The target was a Uma2 family endonuclease from Phaeodactylibacter.

Target sequence: MTTVSFPDYLALDEQAPERLEFYNGEVYALAGGSLHHGIICGNIFAELRSALTKGTNDCQAFNSEVRIHIQAINTYVYPDASIACPPLNTVSEPAEAIANPILIAEVLSPSTESYDRGGKFHRYRQLDSLQEYVLIDSQSYTVEVYRRKGDLWQIVVFSGLEQEVALGAINGSLSMEAIYSGVEL

Starting minibinder: GITPETMKRILKAMISQLERNGKNPKAAAPVVKIGIKFLKKAEKKGEITEEEAKEIIDLIDRLMDLMRRQ

The two are predicted to dock like this:
């Protein structure tokens, strides 16, 4: 069985026009996003940072340029946004990544909807640090939050621009109106 | 940079990945693009033998064939 070595993955990721994810010797390209996807990604990052600034924690928000390491399954991914809190578990070898996010956010697109809802969640739940997984639809005013409750996960759905998305992991909330600012669906 | 030996290794691994898991051809497209770009640069600079270039072309063609079958 021939797999991609991690050094070879890094060489590919440095030269590829799009980010590549590493899943235990297999390599997958991230799909390009639509204009709406890009606007929502920017809004989410800004709103997460704003929510953290208003709180009393020292947590940090990261955009899609920051690699997350899921050690249990030898996997490296680039979520649309993530949050990690001190002490940051940073992996500098074999590649720089954050290993202890408390929150991951993904903006859905038509090409990724099934995988992001099921496949990615099964991988992300391997992170012992993860408390909330946030799915933002780019085709409707809908946000789903998967919340860790001990060994179980609760799913809460928010629909409509008038709602506030409570994020217990950071003791904050995001306005649906702010998430979709500049996007008319 | 990527050497001819590294490029061959990467292409063989991606072919193996698609043979094992034909449902996800997305990863192969950037590798094909990188491989083609690699060949153009290496041939211009004389940094690749005819045998190495032939091997890499054959691997790229095989990988593209697998992608099209998905």
């Amino acid at each position: 069985m021939t797999t991609v070595s991690f050094p070879d993955y890094l060489a590919l990721d440095e030269q590829a026009p799009e980010r590549l994810e590493f899943y235990n010797g297999e390599v997958y390209a991230l799909a390009g996003g639509s204009l709406h996807h890009g606007i929502i990604c920017g809004n989410i990052f800004a709103e997460l940072r704003s929510a953290l600034t208003k709180g009393t924690n020292d947590c940090q928000a990261f955009n899609s340029e920051v690699r997350i390491h899921i050690q249990a399954i030898n996997t490296y991914v680039y979520p649309d946004a993530s949050i990690a809190c001190p002490p940051l578990n940073t992996v500098s070898e074999p590649a720089e990544a954050i290993a202890n996010p408390i929150l991951i956010a993904e903006v859905l697109s038509p090409s990724t909807e099934s995988y992001d809802r099921g496949g990615k969640f099964h991988r992300y739940r391997q992170l012992d640090s993860l408390q909330e997984y946030v799915l933002i639809d780019s085709q409707s005013y809908t946000v789903e939050v998967y919340r860790r409750k001990g060994d179980l996960w609760q799913i809460v759905v928010f629909s409509g621009l008038e709602q506030e998305v409570a994020l217990g992991a950071i003791n904050g909330s995001l306005s649906m109106e702010a998430i979709y600012s500049g996007v008319e669906l | 940079g990527i050497t001819p030996e590294t490029m061959k290794r990467i292409l063989k691994a991606m072919i193996s990945q698609l043979e094992r898991n034909g449902k996800n051809p997305k990863a192969a497209a950037p590798v094909v693009k990188i491989g083609i770009k690699f060949l153009k640069k290496a041939e211009k600079k004389g940094e690749i033998t005819e045998e190495e270039a032939k091997e890499i072309i054959d691997l790229i063609d095989r990988l593209m064939d697998l992608m099209r079958r998905q």

All structures and outcomes here were computed, and none has been tested experimentally.

Round 1 tried N24F on a binder loop, where Asn24 had rested against the target's Tyr28. For this binder, the swap was predicted to be roughly binding-neutral. Phe24 found no lasting contact, although binder Pro30 picked up target Pro17. The starting design remained the parent sequence, the best so far and the basis for the next swap.

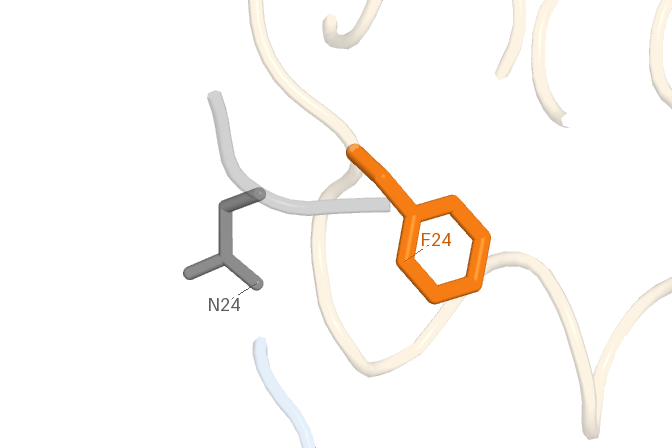
N24F, with the old binder laid onto the new pose and no target residue near enough to draw; close-ups show the old side chain in gray, the new one in orange and target residues in blue. In every panel, a dashed line is a polar contact in that particular model; some don't hold up in repeat predictions, and the text doesn't count them.

Round 2 made K26R in the binder's second helix, where Lys26 had only grazed target Ala29. With this swap the design ended up a stronger binder in the model. Arg26 brushed target Ala29, Leu30 and Ala31. Its broader guanidinium group may have suited that loop, though such light contacts hardly explained the gain. K26R entered the parent sequence.

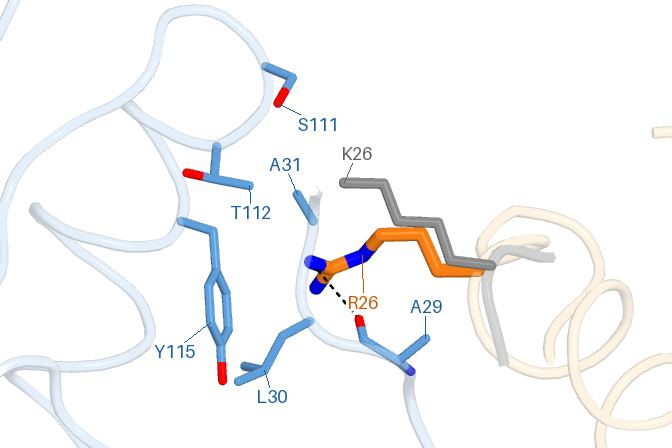
K26R with target Ala29, Leu30, Ala31, Ser111, Thr112 and Tyr115.

Round 3 tested Q17W in the first helix. Binder Gln17 had lain against target Glu26 and hydrogen-bonded to the backbone of target Val27. The swap made predicted binding far weaker, and the model could no longer place the binder with confidence. Tryptophan was probably too bulky to take over a slim amide's bond to the strand. Gln17 stayed.

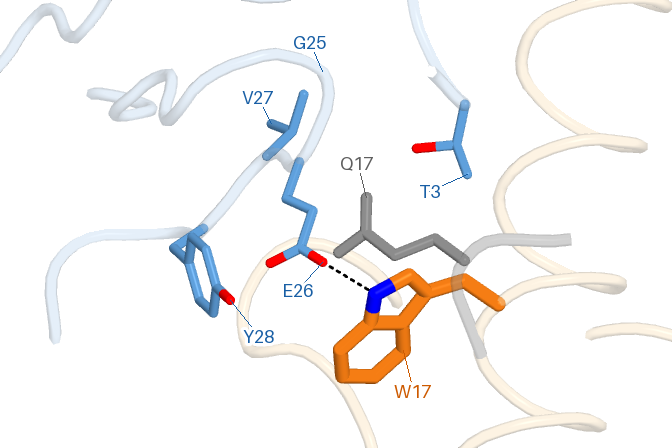
Q17W with target Thr3, Gly25, Glu26, Val27 and Tyr28.

Round 4 paired K33E/I34V in the second helix. Binder Lys33 had made no consistent contact, while Ile34 had sat against target Leu12, Gln15 and Ala16. The pair was predicted to help binding. Val34 kept those partners, Glu33 reached target Pro17, and binder Pro30 gained contacts with target Pro17 and Glu18. The helix may have settled closer to this loop, but neither swap could be credited alone. Both joined the parent sequence.

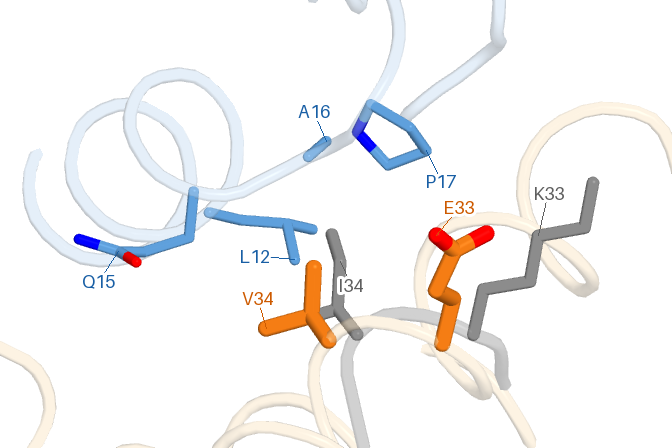
K33E/I34V with target Leu12, Gln15, Ala16 and Pro17.

Round 5 combined A13L/V31P. Binder Ala13, in the first helix, had nestled against target Thr2, Thr3 and Val4, and Val31, in the second, against target Leu12. The design ended up a far weaker predicted binder, with no reliable placement on the target. Leucine could have crowded the target's N-terminus, and proline, lacking a backbone NH, could have disrupted the helix. Either might have been enough, and both were dropped.

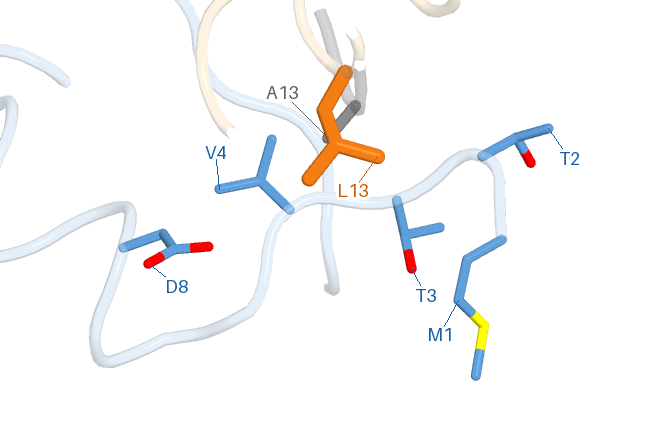
A13L, from A13L/V31P, with target Met1 to Val4 and Asp8.

Round 6 tried T6V/S16D in the first helix. Binder Thr6 had skimmed target Asp8, and Ser16 had touched target Thr2 and hydrogen-bonded to its backbone. The swaps left computed binding essentially no different. Val6 was just as peripheral, while Asp16 kept the serine's contacts and also bonded to the Thr2 side chain. That extra bond brought no evident net gain, perhaps because aspartate is costly to strip of water. The parent sequence was retained.

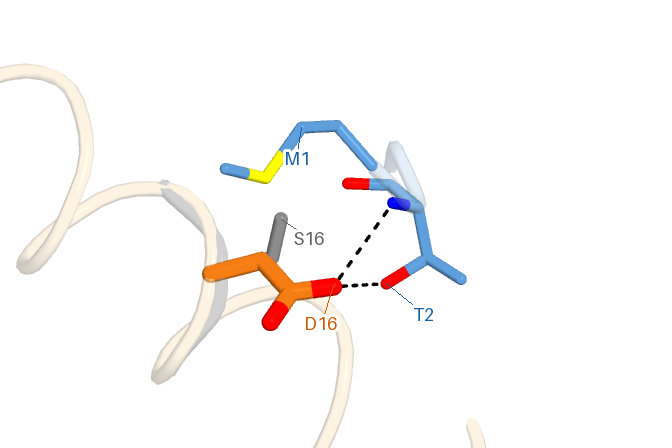
S16D, from T6V/S16D, with target Met1 and Thr2.

Round 7 made R20I in the first helix. Binder Arg20 had leaned on target Met1, hydrogen-bonded to the Thr2 backbone and formed a salt bridge with Glu26. The swap was predicted to hinder binding. Ile20 merely brushed target Thr2, and binder Asn21 lost its hydrogen bond to target Tyr28. Binder Lys23 took up a salt bridge with target Glu26, but apparently could not replace an arginine that tied the N-terminus and the strand together. Arg20 was kept.

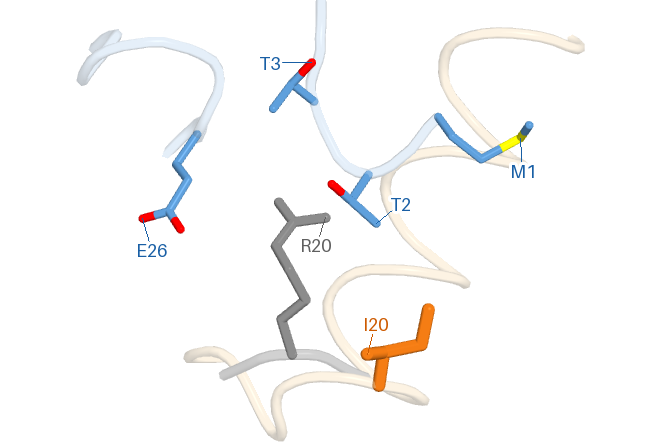
R20I with target Met1, Thr2, Thr3 and Glu26.

Round 8 tested I2L/Q17S. Ile2, in the binder's opening loop, had touched target Ala11 and Gln15, while Gln17 had contacted target Glu26 and the Val27 backbone. The design came out a weaker binder in the model. Leu2 kept both partners, and Ser17 hydrogen-bonded to target Glu26 but no longer to Val27. Binder Ala13, Arg20 and Asn21 also lost contacts with target Thr2, Met1 and Tyr28, respectively. Serine's short reach was the likelier cause, though it was not tested alone. Neither swap was kept.

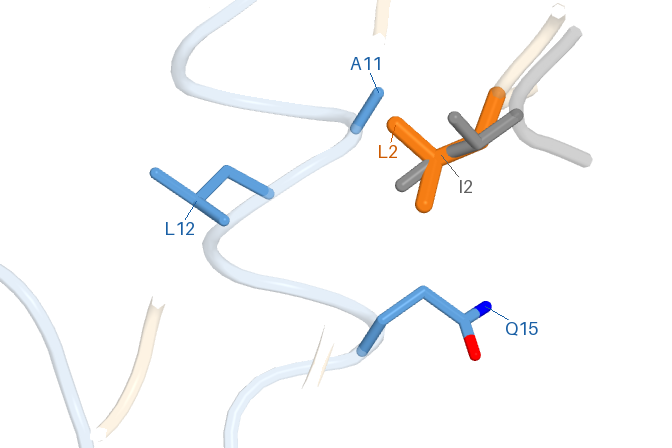
I2L, from I2L/Q17S, with target Ala11, Leu12 and Gln15.

Round 9 introduced A27W in the second helix, where binder Ala27 had sat against target Val27 and Tyr28. This made no appreciable difference to predicted binding. Trp27 touched only Tyr28, and binder Met14 picked up target Val27. Meanwhile binder Ser16, Asn24 and Pro30 lost their packing against target Thr2, Tyr28 and Leu20, respectively. The large ring seemed to redistribute contacts without improving the fit, and Ala27 stayed.

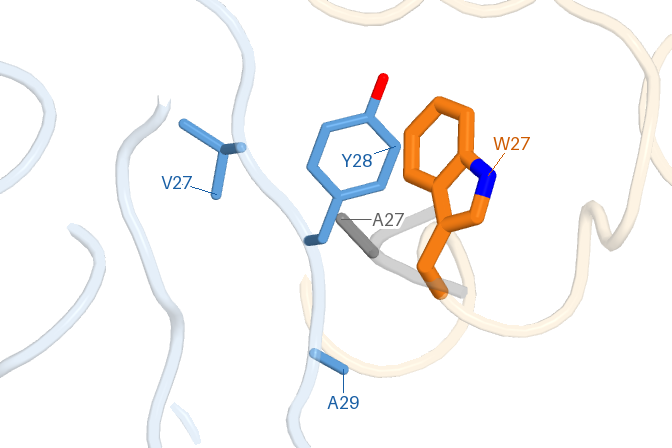
A27W with target Val27, Tyr28 and Ala29.

Round 10 tried V34H, replacing a binder valine that had rested on target Leu12, Gln15 and Ala16. The swap was predicted to hinder binding severely. His34 kept Leu12 and Gln15 but lost Ala16. Binder Pro30 also came away from target Pro17, and binder Ser16 from target Thr2. A larger, polar ring probably fitted poorly where valine and isoleucine had both served, shifting the whole binder. It was discarded.

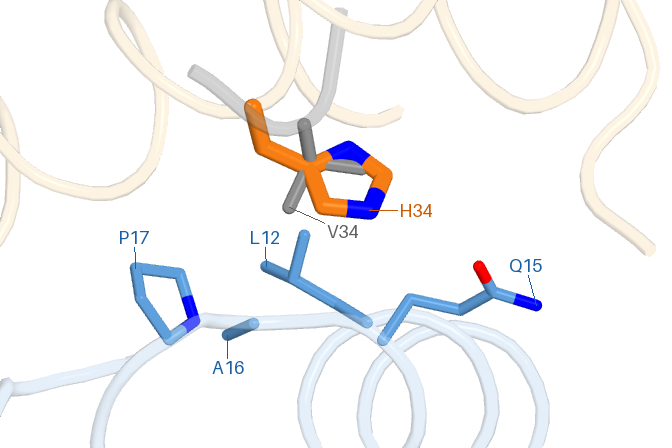
V34H with target Leu12, Gln15, Ala16 and Pro17.

Round 11 combined A13R/N21R. Binder Ala13 had fitted against target Thr2 to Val4, and Asn21, in the loop after the first helix, had hydrogen-bonded to target Glu26 and Tyr28. The result was a far weaker binder in the model. Arg13 spread along target Met1 to Val4, bonding to the Met1 and Thr3 backbones, while Arg21 held no stable contact. Binder Ser16 and Arg20 lost their bonds to the target's Thr2 backbone, and Arg20 traded packing on Met1 for Thr2. Arg13 may have displaced its neighbours, although losing Asn21 could also have mattered. Both swaps were dropped.

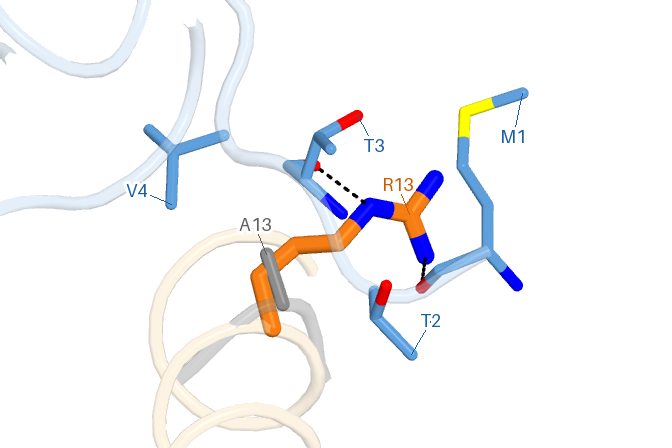
A13R, from A13R/N21R, with target Met1, Thr2, Thr3 and Val4.

Round 12 made I10K in the first helix, where binder Ile10 had pressed against target Asp8 and Leu12. The swap made computed binding far weaker and left the binder's position uncertain. Despite the nearby aspartate, lysine probably put a charge where the target's leucine needed a hydrophobic partner. Ile10 stayed.

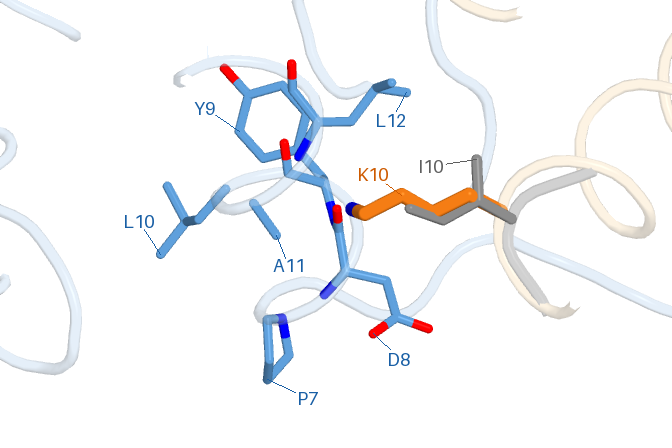
I10K, with the variant laid onto the earlier design's pose, beside target Pro7 to Leu12.

Round 13 paired I2M/P30I. Binder Ile2 had touched target Ala11 and Gln15, and Pro30, in the second helix, had touched target Pro17, Glu18 and Leu20. The pair helped predicted binding. Met2 kept only Ala11, while Ile30 lay against target Ala16, Glu18 and Leu20. Binder Arg26 gained a salt bridge with target Glu18 and firmer contact with Ala29. Isoleucine may have filled this site better and made the helix more regular, but its effect was not separated from that of Met2. Both entered the parent sequence.

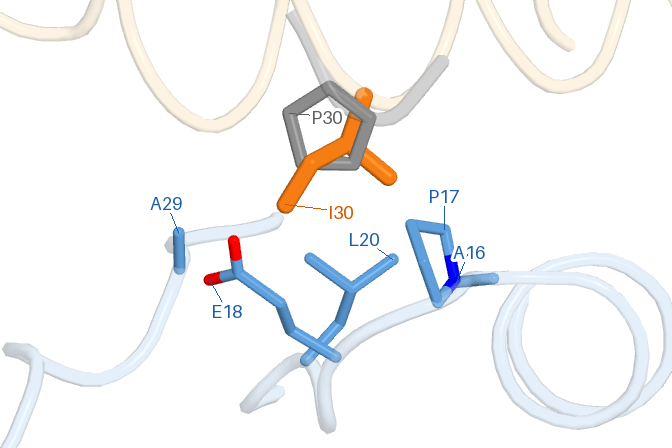
P30I, from I2M/P30I, with target Ala16, Pro17, Glu18, Leu20 and Ala29.

Round 14 tested S16A, removing the binder hydroxyl that had bonded to the backbone of target Thr2. In the model, the design bound much like the parent sequence. Ala16 still touched Thr2 without the hydrogen bond, suggesting that this bond was dispensable or was offset by alanine's preference for helices. Ser16 was retained.

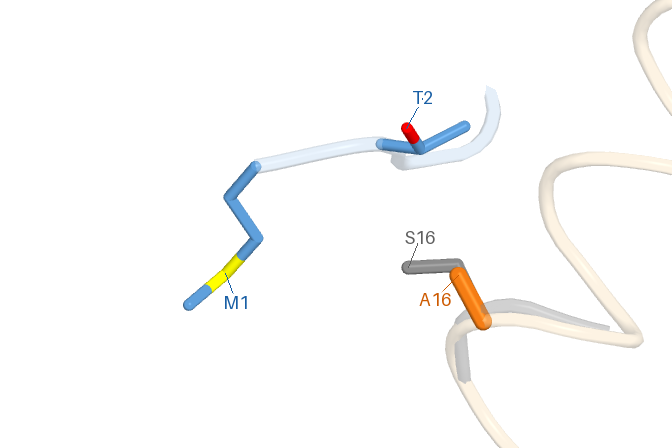
S16A with target Met1 and Thr2.

Round 15 combined T6V/S16A. Binder Thr6 had lightly touched target Asp8 and Ala11, and Ser16 had contacted target Thr2. Together the swaps made predicted binding weaker. Val6 pressed against target Asp8, and binder Ala16 again touched Thr2 without bonding. Since S16A alone had been neutral, Val6 or the combination was implicated. Valine had been tolerated alongside Asp16 on an earlier parent sequence, however, so the cost seemed to depend on context. Neither swap was kept.

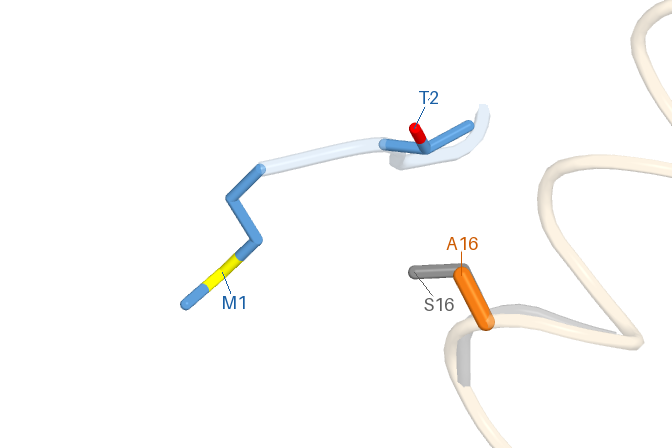
S16A, from T6V/S16A, with target Met1 and Thr2.

Round 16 tried R9Y/N21D. Binder Arg9, in the first helix, had formed a salt bridge with target Asp8, and Asn21 had hydrogen-bonded to target Tyr28. The pair was predicted to hinder binding. Tyr9 lay against target Thr2 instead, and binder Ser16 lost its hold there. Asp21 kept the Tyr28 bond. The missing salt bridge was a plausible cause, as was a new negative charge near target Glu26. The parent sequence stood.

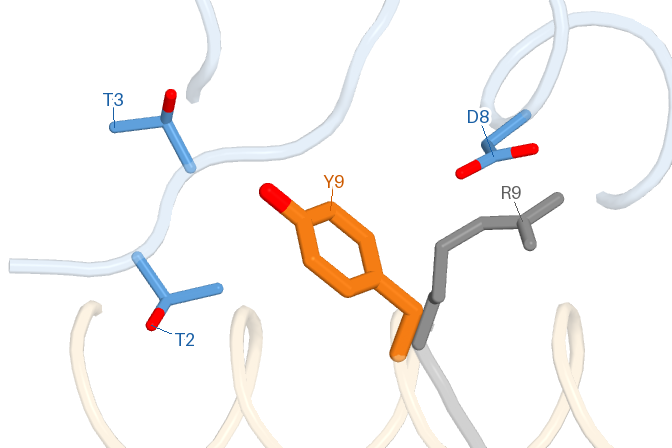
R9Y, from R9Y/N21D, with target Thr2, Thr3 and Asp8.

Round 17 made M2W/Q17H. Binder Met2 had touched target Ala11, and Gln17 had contacted target Glu26 and the Val27 backbone. The design ended up a far weaker predicted binder. Trp2 covered target Ala11, Leu12 and Gln15, but binder Val34 lost target Ala16. His17 lay against target Glu26 and Tyr28 without the backbone bond. Losing that bond fitted the earlier results at position 17, though crowding by Trp2 could have contributed. Both were dropped.

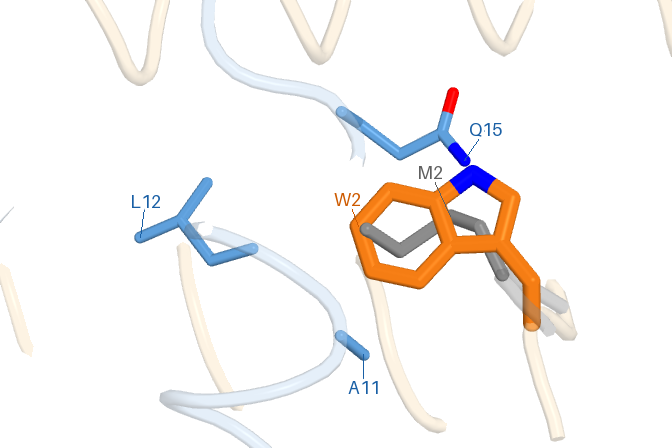
M2W, from M2W/Q17H, with target Ala11, Leu12 and Gln15.

Round 18 tested Q17E/E33R. Binder Gln17 had held the target's strand at Glu26 and Val27, and Glu33 had rested on target Pro17. The swaps made modelled binding weaker. Arg33 still touched Pro17, while Glu17 placed a negative charge beside target Glu26 and, lacking the amide donor, made no bond to Val27. That seemed the likelier cause, although Arg33 was not tested separately. Neither was kept.

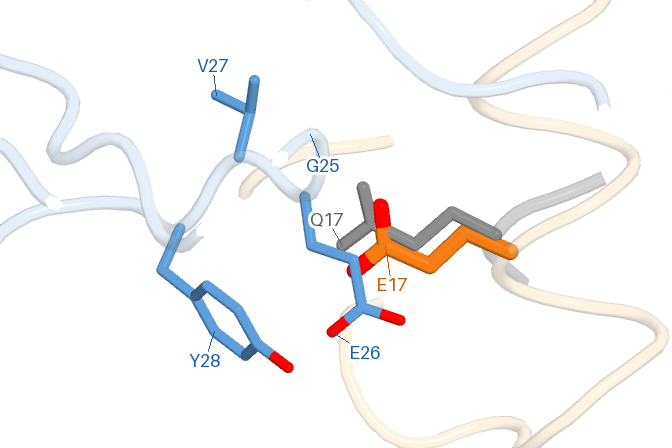
Q17E, from Q17E/E33R, with target Gly25, Glu26, Val27 and Tyr28.

The best design was the parent sequence from round 13, carrying I2M/K26R/P30I/K33E/I34V. It was predicted to bind far better than the starting design, with a confidently modelled interface.

Final minibinder: GMTPETMKRILKAMISQLERNGKNPRAAAIVVEVGIKFLKKAEKKGEITEEEAKEIIDLIDRLMDLMRRQ

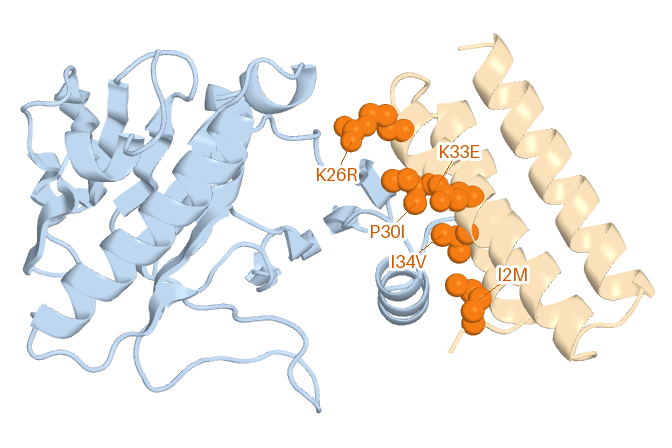
The whole final complex, with the target in pale blue, the binder in pale orange and side chains that differ from the start as orange spheres.

Overall, the predictions favored a compact hydrophobic patch combined with a few well-placed polar groups. Binder Ile10, Val31 and Val34 gathered around target Leu12, and Ile30 lay against target Ala16, Glu18 and Leu20. Aliphatic side chains suited this patch, whereas lysine at 10 and histidine at 34 were heavily penalized.

Among the polar positions, the predictions favored binder Gln17 for its bond to the target's Val27 backbone, and every design that replaced it fared worse. They also favored Arg20, bridging the target's N-terminus and Glu26, and Arg26, which came to pair with target Glu18. Binder Arg9 at target Asp8, Asn21 at target Tyr28 and a small Ala13 against the N-terminus looked worth preserving, although they were only changed in pairs. The same caveat applied to the adopted Met2, Ile30 and Glu33.

Binder positions 16, 24 and 27 tolerated the swaps tried without a clear gain. The predictions argued against bulk at 13 or 17, acidic residues beside target Glu26 and, less certainly, proline at 31. Extra contacts from a large side chain brought no predicted benefit in designs whose other residues lost their own hold on the target.